Designing an antibody Fv against a DUF5659 protein

The target was a bacterial DUF5659 domain-containing protein, and the sequence used may be just one domain of it. The binding site took in its N-terminal loop, neighbouring strands and a helix.

Target sequence: MRKDVTSLFETSSLPLAGAIICSGISLDSVVKNPDGKSVFIFDRSNNPGLDQVIQDFWKKSLRTEPNAFWEAIRFLKSRIYGG

Starting Fv: VH: QVQLVQSGAEVKKPGASVKVSCKASGYTSPYWIISWVRQAPGQGLEWMGVIDWEGRTKYAQKLQGRVTMTTDTSTSTAYMELRSLRSDDTAVYYCARNFEDLMDVWGQGTTVTVSS VL: DIQMTQSPSSLSASVGDRVTITCRASEDIDYGLSWYQQKPGKAPKLLIYAADNLKTGVPSRFSGSGSGTDFTLTISSLQPEDFATYYCQQYYSGSTFGQGTKLEIK

Predicted starting complex, target first:
């Protein structure tokens, strides 16, 4: 989808971040904003498939195995709350 | 809450340069991606380029060679410099935060007038 | 650069009308299209992203459709506060805005 600008993609969406992880793309980092909202950061430079996953998610065509998706969500929540 | 606050209006002569600032207000984050968009009087929006917190940039092809975007992370401020100004560079210049590849928070705009 | 062409350039409609604005890309941009609303003296406001995803807080009377090169913004029942100029934006490669559609309420 996006062919330009930066190597980083950021999102506060648990469903989108979980879908990215299910697709085999590792979480780069998590940043907590002062208001308490977590932002998940992914690196495009080592993950050429990232933009396609994001596009497929938005057009509602992305498919994932349910247990893998749940495990990705649990992982993300542990990064938010487990510290 | 996040706000983008831009520097004040500028009046310039042709051939000069202008540097507009865009400061994040309300809270700070090291992870800012800022787009710049301008709008000439009575005209539509024109995307100028984007910069991330690592200093990587992409510029509109029309402006390549005349525009430089920078950041100062210590002050949470992004800058856009446009050189070799022409009268058709007269516009309101906006900064906008890119989040999820979208411009969801916009600055108030900075009017730049280029006249002889 | 990818060119974006909006149609119509301006349009007048009555409250309650269904309004349709189109946007055409000069090359395939898949779903990399957003729609913005801009009122006089204000910065643009994001309405729709990825062609048909409604931004949180935007009224459900707004909808988007299309993919590839042809895209549509629809307002199903026009309200007085919808008087504005509307822009499409491709963000597939760099970014390009359409020239805008000025919507006037009769």

All the structures and outcomes here were computed from predicted complexes and their interfaces; none was measured. Binder residues carry the prefix H: or L: for the heavy or light chain, and target residues carry none. Numbering runs sequentially along each chain and follows no antibody scheme. Each design was made from, and compared with, the best one so far, called the incumbent.

1. Binding-wise, the H:R56Y design was predicted to be impaired. In CDR-H2, H:Arg56 had rested against Thr6 and Ser7. With tyrosine, the complex could not be modelled reliably, so a poor fit of the rigid ring against this polar loop was only a possibility. The starting design remained the incumbent.

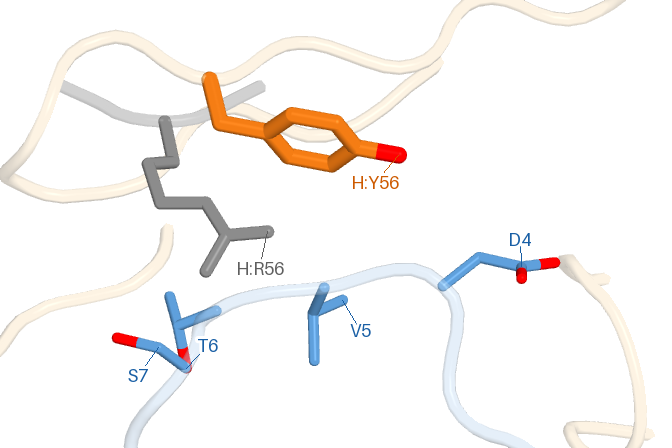
H:R56Y beside target Asp4 to Ser7, with the old side chain gray, the new one orange and target residues blue. The close-ups each come from a single predicted structure, whose polar contacts are dashed; only those that persist from model to model count as bonds in the text.

2. As a variant of the incumbent, H:E100I was a far weaker predicted binder. In CDR-H3, H:Glu100 had lain against Phe9 and Thr11, hydrogen-bonded to Thr11 and paired its backbone with that of Glu10. Isoleucine gave no trustworthy pose. Its branched, nonpolar side chain probably could not support this polar fit along the strand.

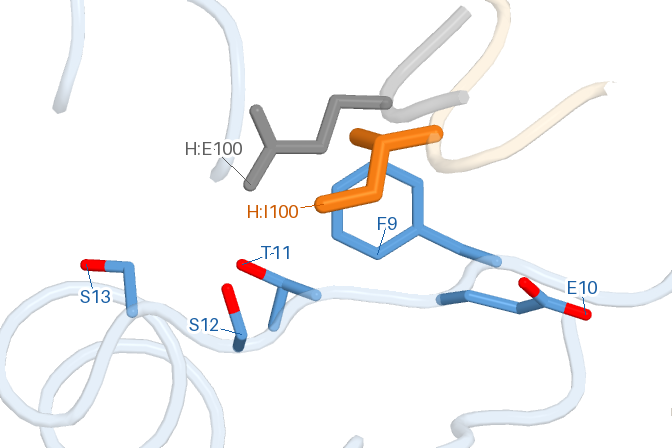
H:E100I with target Phe9 to Ser13.

3. Introducing L:D52S left predicted binding about steady. In CDR-L2, L:Asp52 had formed a salt bridge with Lys60, whereas serine kept no consistent contact. The bridge apparently contributed little, as is common where water competes for the charges. The substitution was not kept.

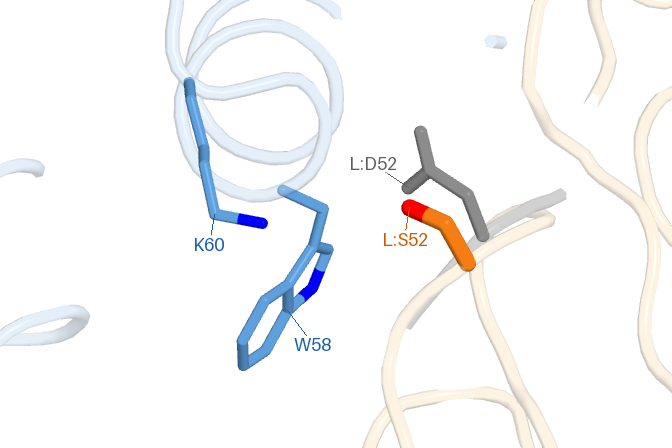
L:D52S near target Trp58 and Lys60.

4. In modelled binding, the L:D30G design was essentially unchanged. In CDR-L1, L:Asp30 had packed against and hydrogen-bonded to Gln55, and formed a salt bridge with Lys59. Glycine only grazed these helix residues, suggesting that this charge pair was also dispensable. The incumbent stood.

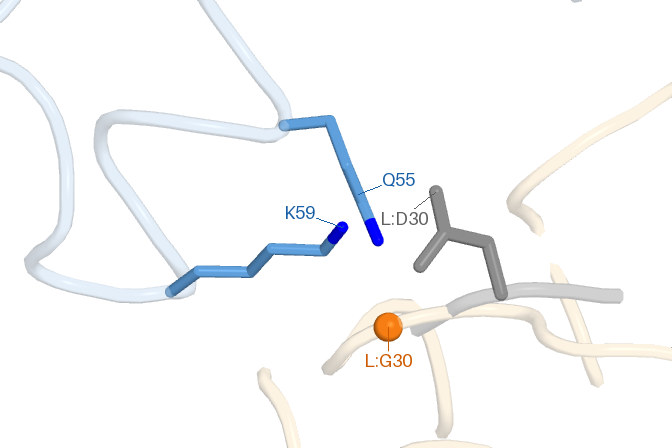
L:D30G near target Gln55 and Lys59.

5. Relative to the incumbent, L:Y31N was a stronger predicted binder. In CDR-L1, L:Tyr31 had leaned on Lys59. Asparagine kept that contact, packed against Gln55 and hydrogen-bonded to its backbone. A short amide apparently suited this helix better than a bulky ring, and this design became the incumbent.

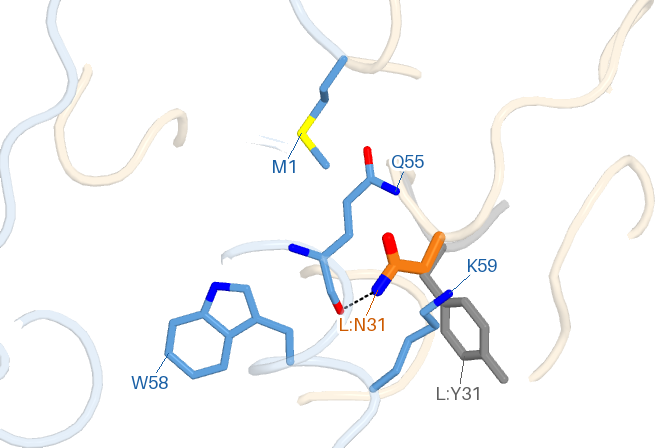
L:Y31N with target Met1, Gln55, Trp58 and Lys59.

6. Introducing H:R56Y with L:Y92D gave much looser predicted binding. In the incumbent, H:Arg56 hydrogen-bonded to Ser7, and L:Tyr92 in CDR-L3 lay against Met1. No dependable pose emerged to show what replaced these contacts. H:R56Y had already been unfavorable alone, but the share due to L:Y92D was not isolated.

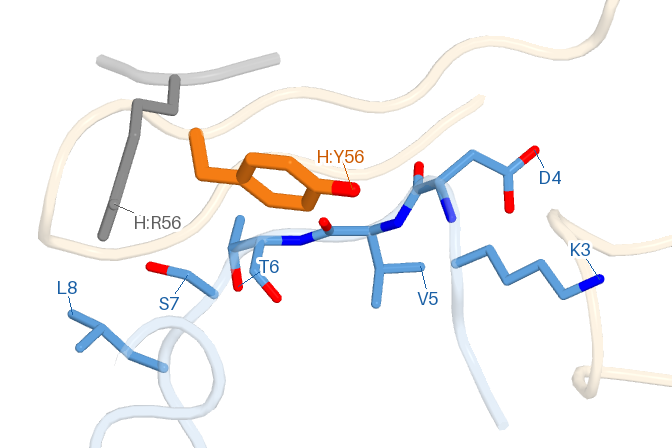
H:R56Y laid onto the earlier design's pose, beside target Lys3 to Leu8.

7. Binding-wise, the H:D101T design was predicted to be severely impaired. In CDR-H3, H:Asp101 had packed against Phe9 and formed a salt bridge with Arg44, despite lying near the like-charged Asp51. The threonine design could not be placed with confidence. The bridge was plausibly worth more than any relief from repulsion.

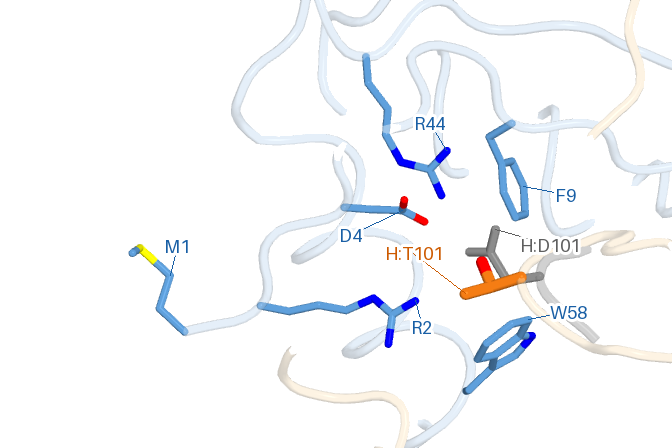
H:D101T with target residues including Arg2, Phe9 and Arg44.

8. As a variant of the incumbent, H:T28A with L:Y49F was a stronger predicted binder. In CDR-H1, H:Thr28 had brushed Pro34, and alanine lay just as lightly along Lys32 to Pro34. The framework residue L:Phe49 packed against Trp58 as tyrosine had, and L:Asn53 gained contact with the same ring. Losing the hydroxyl may have eased packing there, but neither substitution could be credited alone. Both were carried forward.

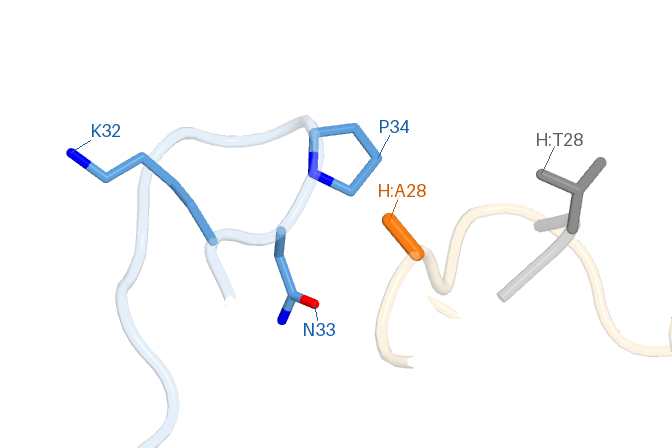
H:T28A near target Lys32 to Pro34, with the old binder laid onto the new pose.

9. Introducing H:V50S with L:Y91N greatly loosened modelled binding. In CDR-H2, serine still met Val5 as H:Val50 had. In CDR-L3, L:Tyr91 had skimmed Lys3, and asparagine skimmed Arg2 and Lys3. Elsewhere, H:Tyr27 and H:Trp47 gained contacts, but H:Tyr31 lost Leu8, H:Phe99 lost Val39 and H:Lys58 lost Asp4. Poorer hydrophobic packing on the strands may have been the cost, though which substitution caused it was unclear.

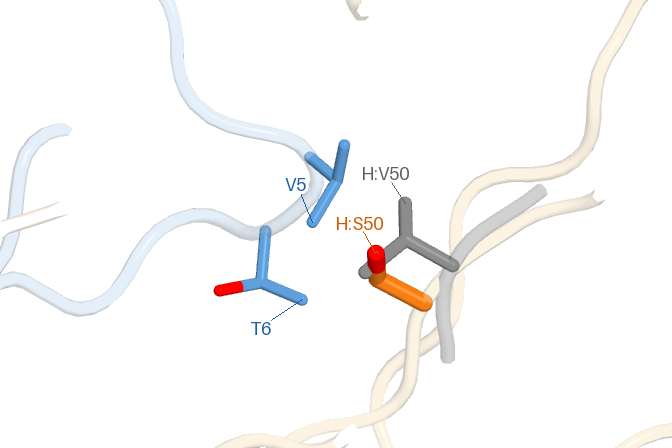
H:V50S beside target Val5 and Thr6.

10. In computed binding, the design with H:I33K and H:D101S was impaired. In CDR-H1, H:Ile33 had rested on Thr6. Lysine hydrogen-bonded to Thr6 and the Leu8 backbone and formed a salt bridge with Glu10, but approached the positive Arg44. Serine gave up the salt bridges that H:Asp101 now made with Lys3 and Arg44, keeping only glancing contacts. That loss may have outweighed the new bonds, in keeping with design 7.

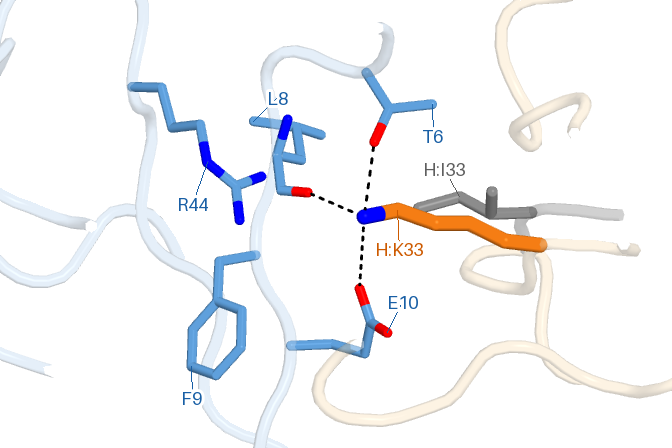
H:I33K among target Thr6, Leu8, Phe9, Glu10 and Arg44.

11. Against the incumbent, H:A28M with L:D30V was predicted to be an about equally effective binder. Methionine lost the faint contacts of H:Ala28, while valine exchanged the Lys59 salt bridge for packing against Gln55 and Lys59. As in design 4, the charge of L:Asp30 seemed unnecessary. Neither substitution was kept.

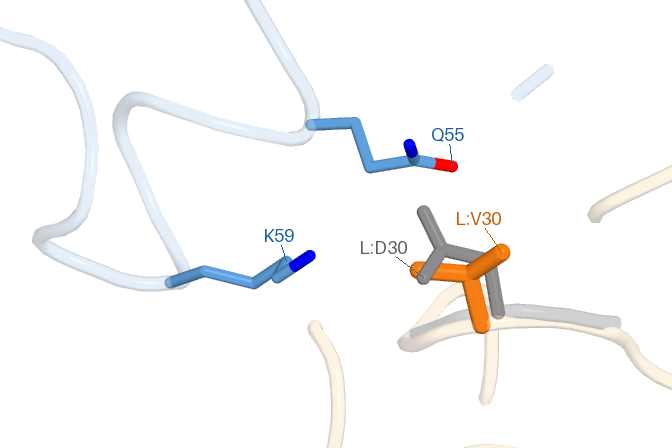
L:D30V beside target Gln55 and Lys59.

12. Introducing L:Y91D gave looser predicted binding. L:Tyr91 had scarcely reached Lys3, and aspartate scarcely reached Arg2, forming no salt bridge despite the nearby positive charges. These slight contacts did not explain the loss.

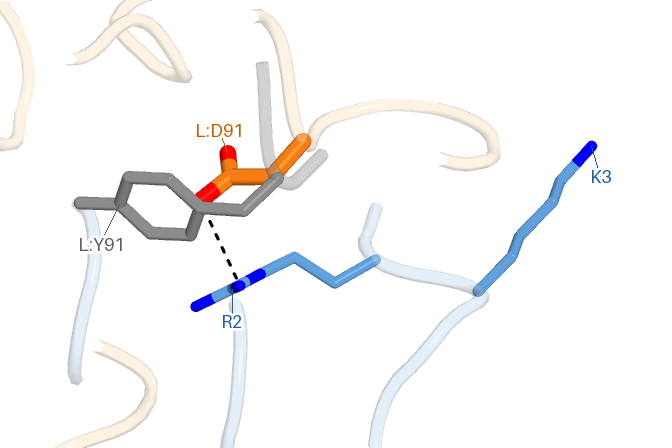
L:Y91D near target Arg2 and Lys3.

13. Binding-wise, the H:D52T design was predicted to be improved. In CDR-H2, H:Asp52 had packed against Thr6, and threonine reached Val5 as well. A neutral side chain with a methyl group probably suited these uncharged neighbours better. Farther away, the H:Ala28 backbone gained a hydrogen bond to Asn33, H:Ser29 bonded to Glu10, and Met1 left L:Tyr92 for H:Trp47. This design became the incumbent.

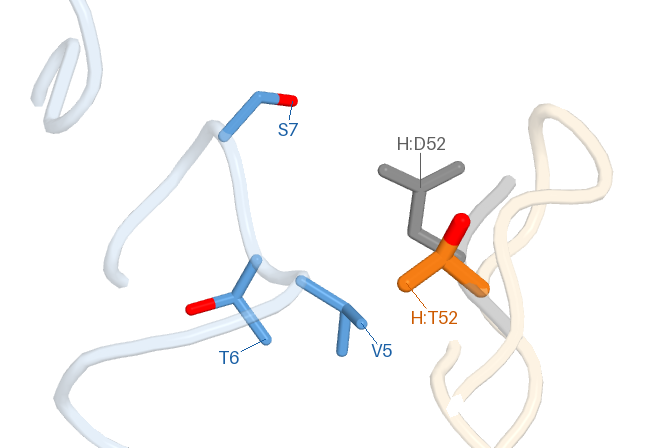
H:D52T with target Val5, Thr6 and Ser7.

14. As a variant of the incumbent, H:T57V with L:Y91Q was a weaker predicted binder. In CDR-H2, valine lost the marginal contact of H:Thr57 with Val5. L:Tyr91 had by now packed against Arg2 and paired backbones with it, whereas glutamine paired with Met1. L:Asn31 lost its hydrogen bonds to Arg2 and Gln55, and L:Tyr92 its backbone pairing with Lys3. This suggested a displaced target N-terminus, although neither substitution was tested alone.

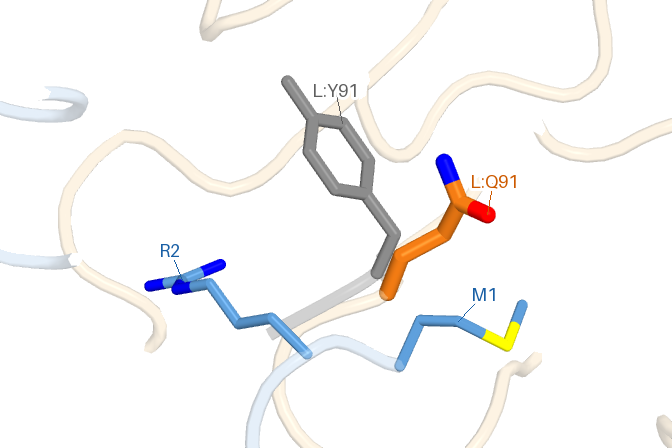
L:Y91Q beside target Met1 and Arg2.

15. Introducing H:Y27S with L:D52Y gave much looser computed binding. In CDR-H1, H:Tyr27 had hydrogen-bonded to Glu10 and lain against Asn33, while the shorter serine bonded only to Asn33. L:Asp52 had been at the fringe of Trp58 and Lys60, and tyrosine packed against Lys59 and bonded to its backbone. Hydrogen bonds from H:Arg56 to Val5 and from L:Asn53 to Lys60 disappeared. Lost reach in one chain or added bulk in the other could have been responsible.

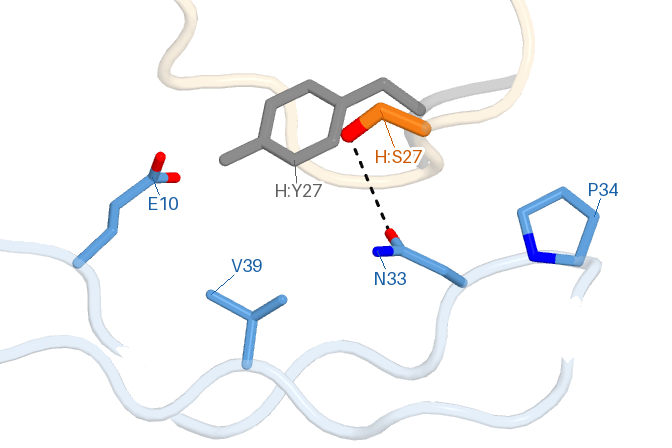
H:Y27S with target Glu10, Asn33, Pro34 and Val39.

16. In predicted binding, the L:Y92R design was impaired. L:Tyr92 had held Lys3 through packing and hydrogen bonds, including backbone pairing, while arginine merely brushed Met1. Heavy-chain contacts also rearranged, with H:Trp47 losing Met1 and H:Glu100 losing Phe9. A positive side chain was probably ill suited to the neighbourhood of Arg2 and Lys3.

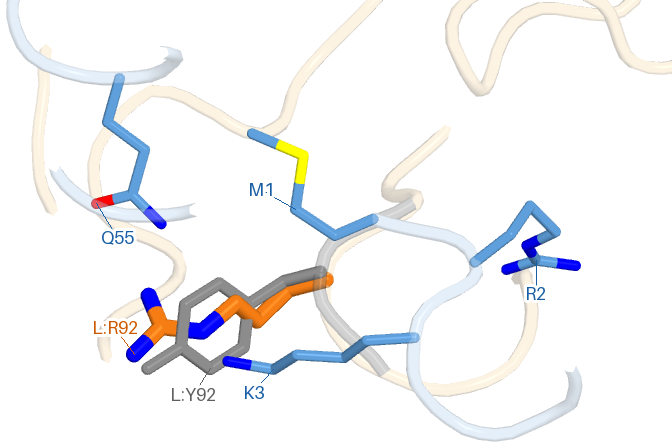
L:Y92R with target Met1, Arg2, Lys3 and Gln55.

The best overall was design 13, which carried L:Y31N, H:T28A, L:Y49F and H:D52T. It was predicted to bind far better than the starting Fv, and its interface was modelled with confidence.

Final Fv: VH: QVQLVQSGAEVKKPGASVKVSCKASGYASPYWIISWVRQAPGQGLEWMGVITWEGRTKYAQKLQGRVTMTTDTSTSTAYMELRSLRSDDTAVYYCARNFEDLMDVWGQGTTVTVSS VL: DIQMTQSPSSLSASVGDRVTITCRASEDIDNGLSWYQQKPGKAPKLLIFAADNLKTGVPSRFSGSGSGTDFTLTISSLQPEDFATYYCQQYYSGSTFGQGTKLEIK

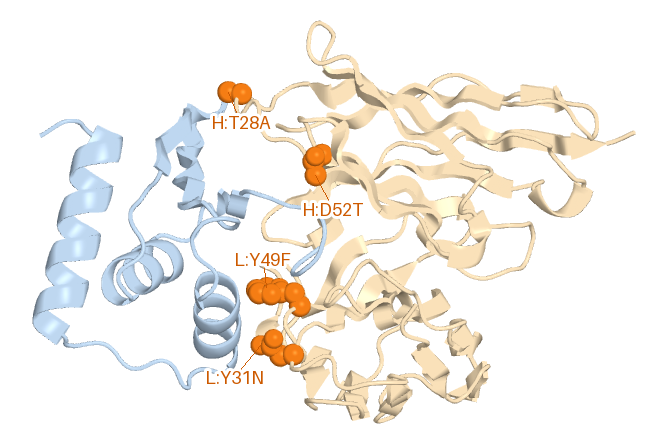
The whole final complex, with the target pale blue, the binder pale orange and side chains that differ from the start as orange spheres.

Taken together, the predictions favored an acidic CDR-H3, with H:Glu100 bonded along the strand at Thr11 and H:Asp101 paired with Arg44. Beside them, H:Phe99 packed across Glu10 to Ser12 and Val39, though it was never varied. Small neutral side chains were preferred at H:Thr52, against Val5 and Thr6, and at L:Asn31, which reached the Gln55 backbone. Trp58 was met by the aromatic L:Phe49, favored jointly with H:Ala28. Along the target's N-terminal loop, the predictions favored keeping L:Tyr91, L:Tyr92 and H:Arg56.

The salt bridges to Lys59 and Lys60 appeared optional. The changes to avoid were removing the CDR-H3 acids, replacing the CDR-L3 tyrosines with charged or amide side chains, and putting tyrosine in place of H:Arg56. Serine in place of H:Tyr27 or H:Val50 was also disfavored, though only on the evidence of paired substitutions.